# Edits to a minibinder against a TetR family regulator

The target was a TetR family transcriptional regulator from Streptomyces.

Target sequence: MTTNFDTALHQFLAEPSRAQQILTAVASALRSEDPFEPLTLDMVNDYLRGAALVITDGLPDIVADETIRHAARALPSIFERETADAYALRLLQIARSV

Starting binder sequence: SPTREELARERRLARILVTLSEAKLRREAGAGGEPPTVESIIAAADRIFERIFPGAPEERRKHWRAVFAGPLRAR

Modelled complex:
């Protein structure tokens, strides 16, 4: 039987981190335009920059900077001829563990 | 005048800023709250845009707003 402490811990751990929110938003943006558009690094970086600024808005600069660096470090490399949709799916898997 | 690459960058940034600003405003309003107005979504996104491009010429800001305000109002 789950205790109140165990329930509270699972609820706390289920909340997405700011870095997870940033990566999830980038993946969603990549999938929402044209899922078969040839992927460029500029596309990924543009969406990362925009998502980061909205999601970290209102946080102290030190916390915002660390969160953005955490999300950026978690970005996977782009595979040869990878589509935006394929990359977004890989990114969603990575986002679960940040 | 802006290059094609600069315009593509602006479109991508504007799109994600608008989408996420709307989501944030909806979350703040809560279930059963009033949906955010187009004007409030654009204002929230524009504030973040200013952080990316501080001092951007007014012509550039008017162009960005026009590109994304129309689709929002048409929904």
């Amino acid at each position: 039987m789950t205790t109140n402490f165990d329930t509270a811990l699972h609820q706390f751990l289920a909340e997405p981190s700011r870095a997870q929110q940033i990566l999830t938003a980038v993946a969603s943006a990549l999938r929402s335009e044209d899922p078969f558009e040839p992927l460029t690094l500029d596309m990924v970086n543009d969406y990362l920059r925009g998502a980061a600024l909205v999601i970290t808005d209102g946080l102290p600069d030190i916390v915002a900077d660390e969160t953005i660096r955490h999300a950026a470090r978690a970005l996977p490399s782009i595979f040869e001829r990878e589509t935006a949709d394929a990359y977004a799916l890989r990114l969603l898997q990575i986002a679960r563990s940040v | 005048s802006p290059t094609r690459e600069e315009l593509a960058r602006e479109r991508r940034l504007a799109r994600i800023l608008v989408t996420l600003s709307e989501a944030k405003l909806r979350r703040e309003a809560g279930a059963g709250g009033e949906p955010p107005t187009v004007e409030s979504i654009i204002a929230a996104a524009d504030r973040i845009f200013e952080r990316i491009f501080p001092g951007a010429p007014e012509e550039r800001r008017k162009h960005w707003r026009a590109v994304f305000a129309g689709p929002l109002r048409a929904r």

All structures and effects described here came from computation, and none was measured in an experiment.

## Design 1: R15→S

The edit R15→S, in the binder's first helix, was predicted to impair binding severely relative to the parent sequence, meaning the best design so far. Arginine had formed a salt bridge with target E33 and hydrogen bonds with target S32, including its backbone. The variant could not be placed reliably on the target, but serine was probably too short to reach these partners. The edit was dropped.

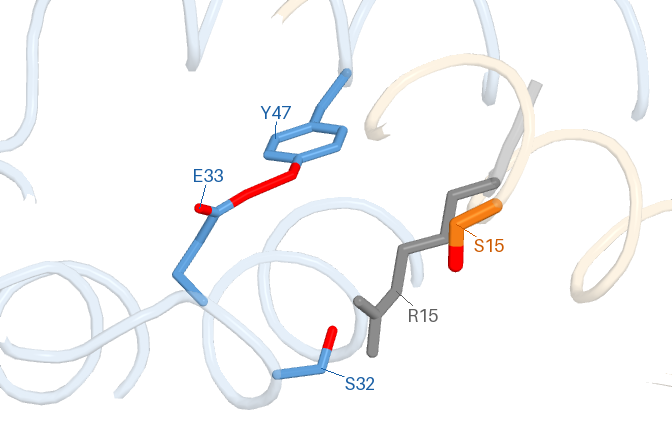
R15→S beside target S32, E33 and Y47, with the old side chain in gray, the new one in orange and target residues in blue. Only one of the repeated predictions is pictured each time, with dashes for its possible hydrogen bonds; the text follows the consensus of the predictions, so the two can differ.

## Design 2: R9→Q and R12→V

Together, R9→Q and R12→V were expected to reduce affinity greatly, and neither was kept. Both arginines, about a turn apart on the first helix, had made salt bridges with target D46, and R12 had also rested against target M43 and Y47. No dependable complex emerged. Loss of positive charge near the aspartate was a plausible cause, although the shares of the two edits could not be separated.

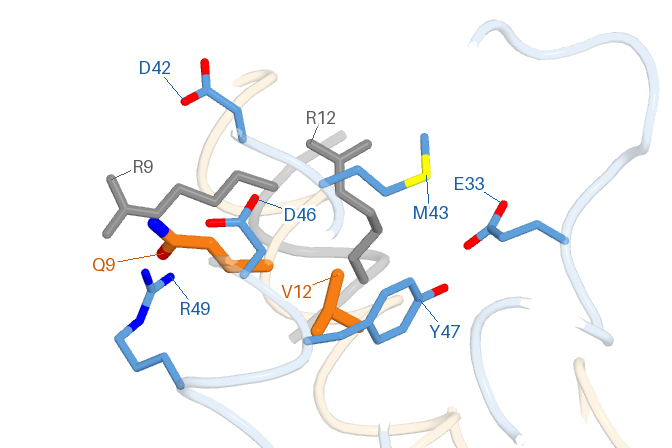
R9→Q and R12→V near target D42, M43, D46, Y47 and R49.

## Design 3: R12→L

On its own, R12→L was computed to be highly unfavorable and was set aside. Leucine could in principle mimic the nonpolar part of arginine against target M43 and Y47, but it could not pair with target D46. The binding mode became uncertain, so the importance of arginine's charge or reach remained an inference.

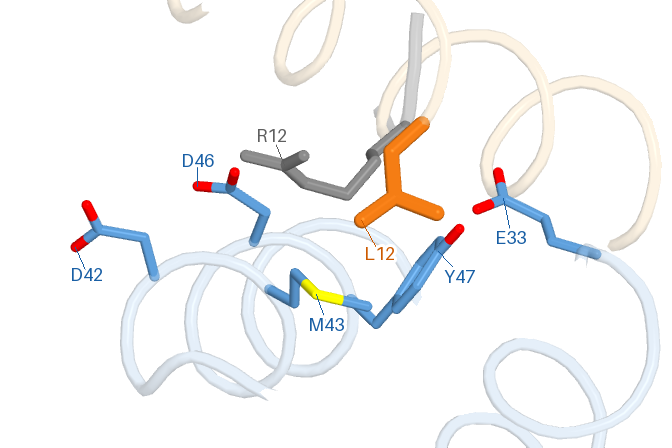
R12→L, overlaid on the parent's pose, with target M43, D46 and Y47.

## Design 4: R12→V and L20→M

The predicted effect of R12→V with L20→M was strongly negative, leaving the parent sequence unchanged. Binder L20, farther along the first helix, had occupied a nonpolar patch formed by target A25, A51, V54 and I55. Methionine kept the hydrophobic character but was more flexible, while valine gave up the charge that paired with target D46. No clear docking was obtained, and the change at position 12 might have accounted for the loss by itself.

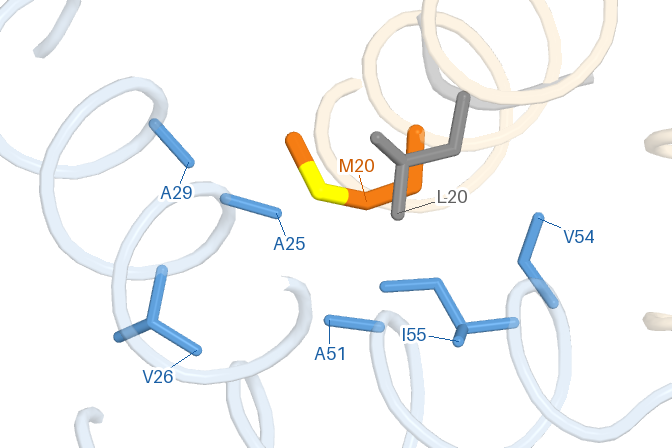
L20→M among target A25, V26, A29, A51, V54 and I55.

## Design 5: L20→I and S21→F

Combining L20→I with S21→F was predicted to be very harmful. Isoleucine met the same target residues as leucine had, and phenylalanine lay against target V54, which serine had only grazed. Elsewhere, binder R15 gained contact with target A29, and binder L17 shifted from target G50 to V54. These contacts did not explain so large a loss. Both edits were discarded.

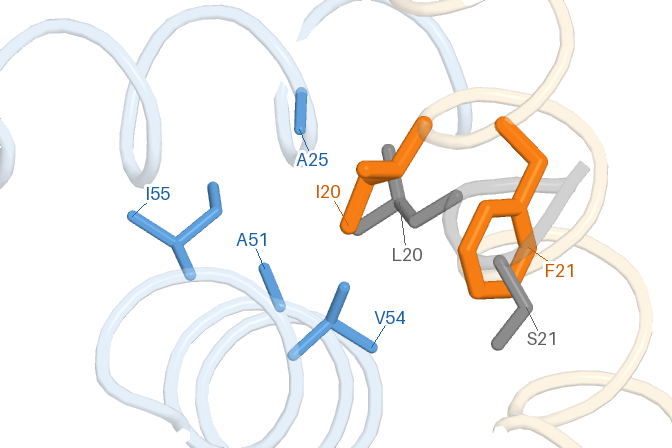
L20→I and S21→F with target A25, A51, V54 and I55.

## Design 6: L20→Y

The edit L20→Y was expected to reduce affinity sharply and was not retained. The variant had no well-defined position on the target. Tyrosine's broad ring and polar hydroxyl may have been a poor match for the nonpolar surface around target A25 and A51 that had accommodated leucine.

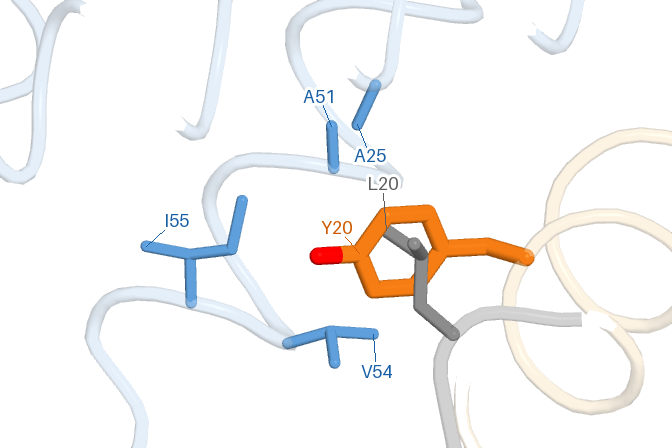
L20→Y facing target A25, A51, V54 and I55.

## Design 7: L20→I

Made alone, L20→I was predicted to impair binding greatly, so leucine stayed. A large loss therefore did not require the accompanying edit of design 5. This time no trustworthy complex was obtained. Isoleucine has the same size as leucine but branches closer to the backbone, which suggested that shape mattered near target V54 and I55, beyond simple hydrophobicity.

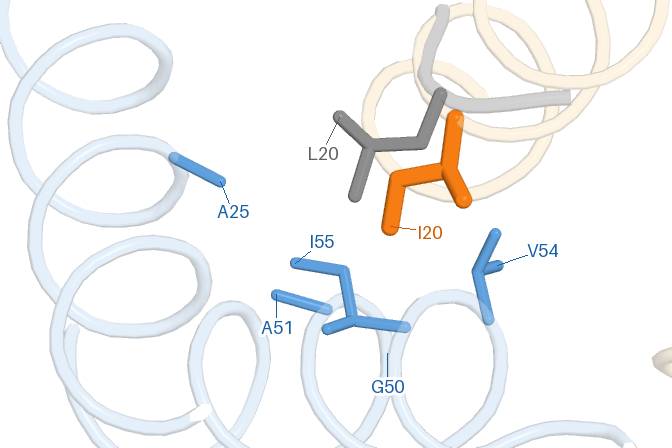
L20→I, superimposed on the parent's pose, with target A25, G50, A51, V54 and I55.

## Design 8: R9→D

The charge reversal R9→D had a strongly negative predicted effect and was rejected. Arginine had paired with target D46 while lying near the like charge of target R49. Aspartate might have attracted R49, but it would also have faced repulsion from D46. With the variant's placement unresolved, the simplest reading was that complementing D46 mattered more.

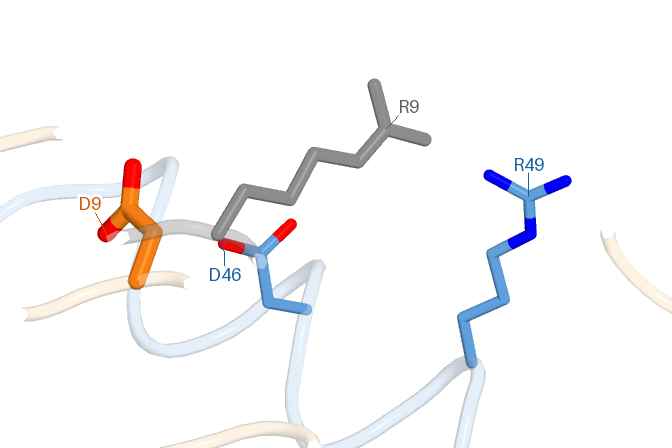
R9→D, laid over the parent's pose, beside target D46 and R49.

## Design 9: I16→Y

The edit I16→Y was predicted to improve binding. In the first helix, isoleucine had touched target Y47, G50 and A51. Tyrosine preserved those contacts, extended to target A25 and A29, and formed hydrogen bonds with the backbone of target A25 and Y47. Its ring probably filled space left open by the small alanine and glycine residues.

Nearby, binder L13 gained contact with target Y47, and binder K24 met target V54 and hydrogen-bonded to its backbone. Binder R12 lost its packing against target M43 and D46, while binder R9 no longer lay close to target R49. This design became the parent sequence.

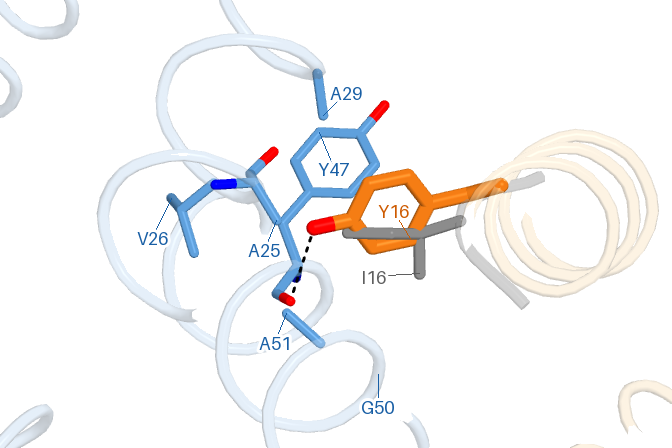
I16→Y among target A25, V26, A29, Y47, G50 and A51.

## Design 10: L13→I

L13→I was predicted to be harmless but brought no advantage, so it was not carried forward. Leucine, on the first helix, had lain against target D46 and Y47, whereas isoleucine reached only D46. The contact with Y47 apparently contributed little. The same exchange had been costly at position 20, illustrating how much a conservative edit can depend on its surroundings.

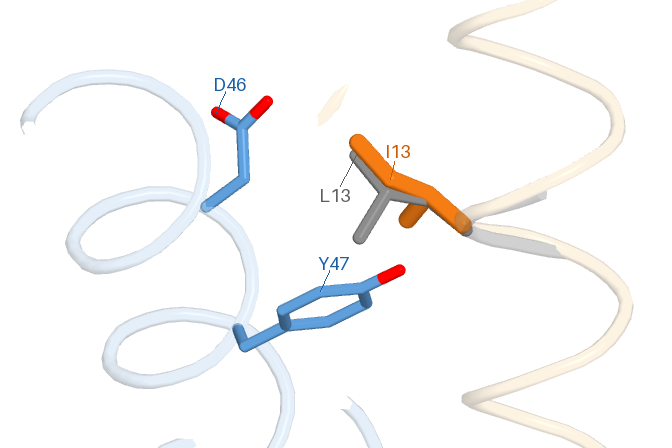
L13→I next to target D46 and Y47.

## Design 11: Y16→G

Y16→G was computed to be very unfavorable, and the parent sequence kept its tyrosine. Glycine removed the whole side chain that had spanned from target A25 and A29 to Y47, G50 and A51, and no convincing bound arrangement remained. The edit probably left a gap in the interface, and glycine's flexibility may also have weakened the helix.

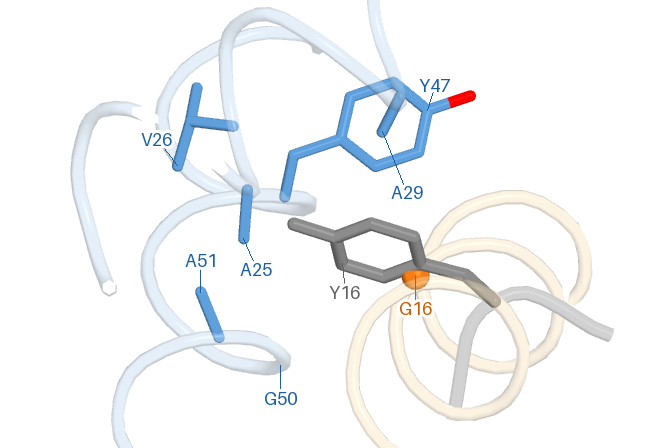
Y16→G with target A25, A29, Y47, G50 and A51.

## Design 12: L20→F and R51→S

The pair L20→F and R51→S was expected to reduce affinity substantially and was abandoned. In the parent sequence, L20 had contacted target A25, A51 and V54. R51, on the binder's second helix, had leaned on target L53 and hydrogen-bonded through its own backbone to target R49. Phenylalanine may have crowded the leucine site, or serine may have left L53 uncovered, but without a reliable structure or separate edits the cause stayed open.

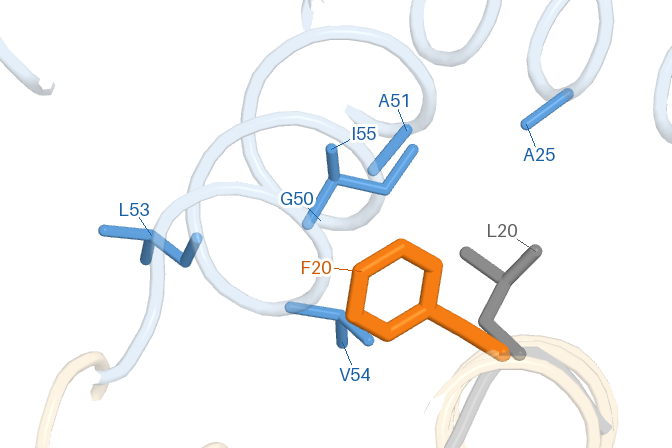
L20→F, overlaid on the parent's pose, with target A25, A51, L53 and V54.

## Design 13: L20→Y and K24→Y

Introducing L20→Y and K24→Y together was predicted to be highly harmful, and neither edit was adopted. Binder K24, a helical turn beyond L20, had rested on target V54 and donated hydrogen bonds to the backbone of target V54 and D57. A rigid tyrosine might not have reproduced that arrangement, although the new geometry was uncertain. Because L20→Y had already been damaging alone, the design said little about position 24.

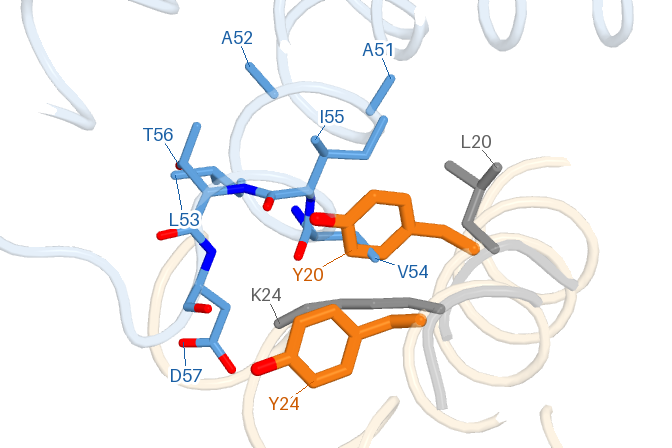
L20→Y and K24→Y, placed on the parent's pose, along target A51 to D57.

## Design 14: I48→Y and I52→F

The second-helix edits I48→Y and I52→F were expected to enhance affinity. Tyrosine retained the contacts of I48 with target L53, V54 and D57 and added a hydrogen bond to D57. Whereas I52 had reached only target L53, phenylalanine also covered target D46, R49 and G50, and its backbone hydrogen-bonded to R49. The larger rings probably covered this target helix more fully, but neither edit could be credited separately.

Binder R51 also gained a salt bridge with target D57. Against this, binder R9 again approached the like charge of target R49, binder R12 lost contact with target Y47, and binder Y16 lost contact with target A51. Both edits joined Y16 in the parent sequence.

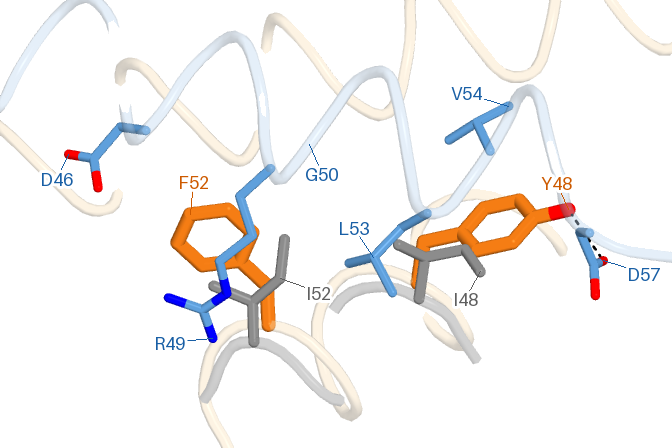
I48→Y and I52→F with target D46, R49, G50, L53, V54 and D57.

## Design 15: Y16→F and S40→E

The predicted effect of Y16→F with S40→E was roughly neutral, and the parent sequence stood. Phenylalanine lacked tyrosine's hydrogen bonds to the target backbone, yet still contacted target A25, A29, Y47 and G50 and regained A51. Position 40, on the second helix, made no persistent target contact as either serine or glutamate. Binder R27 acquired a hydrogen bond to target Q21. The ring at position 16 thus seemed more important than its hydroxyl, although compensation by the other changes could not be excluded.

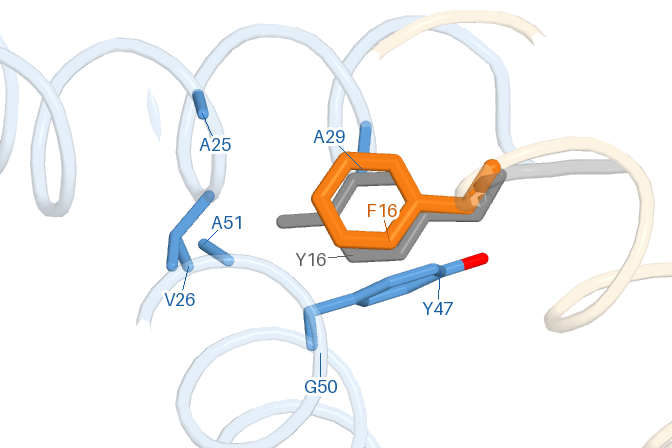
Y16→F among target A25, A29, Y47, G50 and A51.

## Design 16: R9→G and L20→R

R9→G combined with L20→R was predicted to impair binding severely, and both were left out. Binder R9 had paired with target D46, and binder L20 had lain against target V54. Glycine removed that charge pairing, while arginine brought a long, charged side chain to a nonpolar patch. Either could have contributed, and the variant yielded no credible complex to inspect.

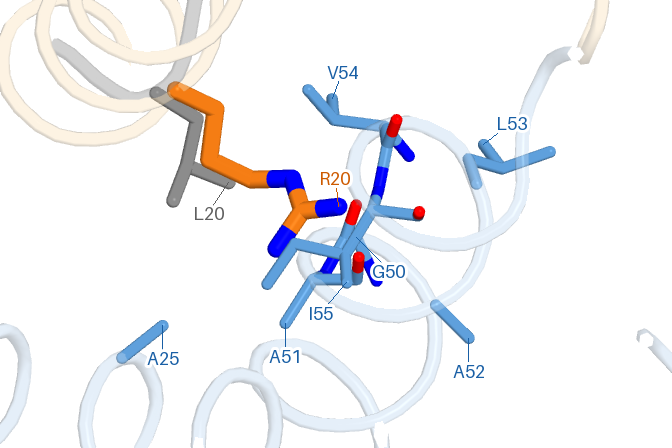
L20→R, superimposed on the parent's pose, with target A25, A51, V54 and I55.

## The resulting sequence and its interface

Design 14, carrying I16→Y, I48→Y and I52→F, was the best overall and was predicted to bind far better than the starting binder.

Final binder sequence: SPTREELARERRLARYLVTLSEAKLRREAGAGGEPPTVESIIAAADRYFERFFPGAPEERRKHWRAVFAGPLRAR

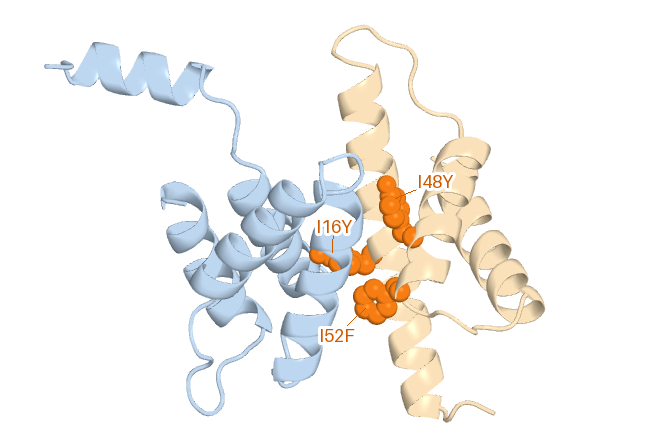
The whole final complex, with the target in pale blue, the binder in pale orange and side chains that differ from the start as orange spheres.

The predictions favored a binder with an aromatic ring at position 16, lying among target A25, A29, Y47 and G50, and leucine at position 20 against target V54. On the second helix they favored Y48 and F52 as a pair, covering the target surface from D46 to D57. Binder L13 and L17 added nonpolar contacts, with isoleucine tolerated at position 13. Positive side chains flanked this core, binder R9 pairing with target D46 and binder K24 and R51 with target D57.

The predictions disfavored glycine at position 16, aspartate at position 9 and every design that replaced L20, although only isoleucine and tyrosine were tested there alone. They also favored keeping binder R12 and R15. Neither was among the final interface contacts, but shorter, uncharged replacements in the starting binder were computed to be highly unfavorable.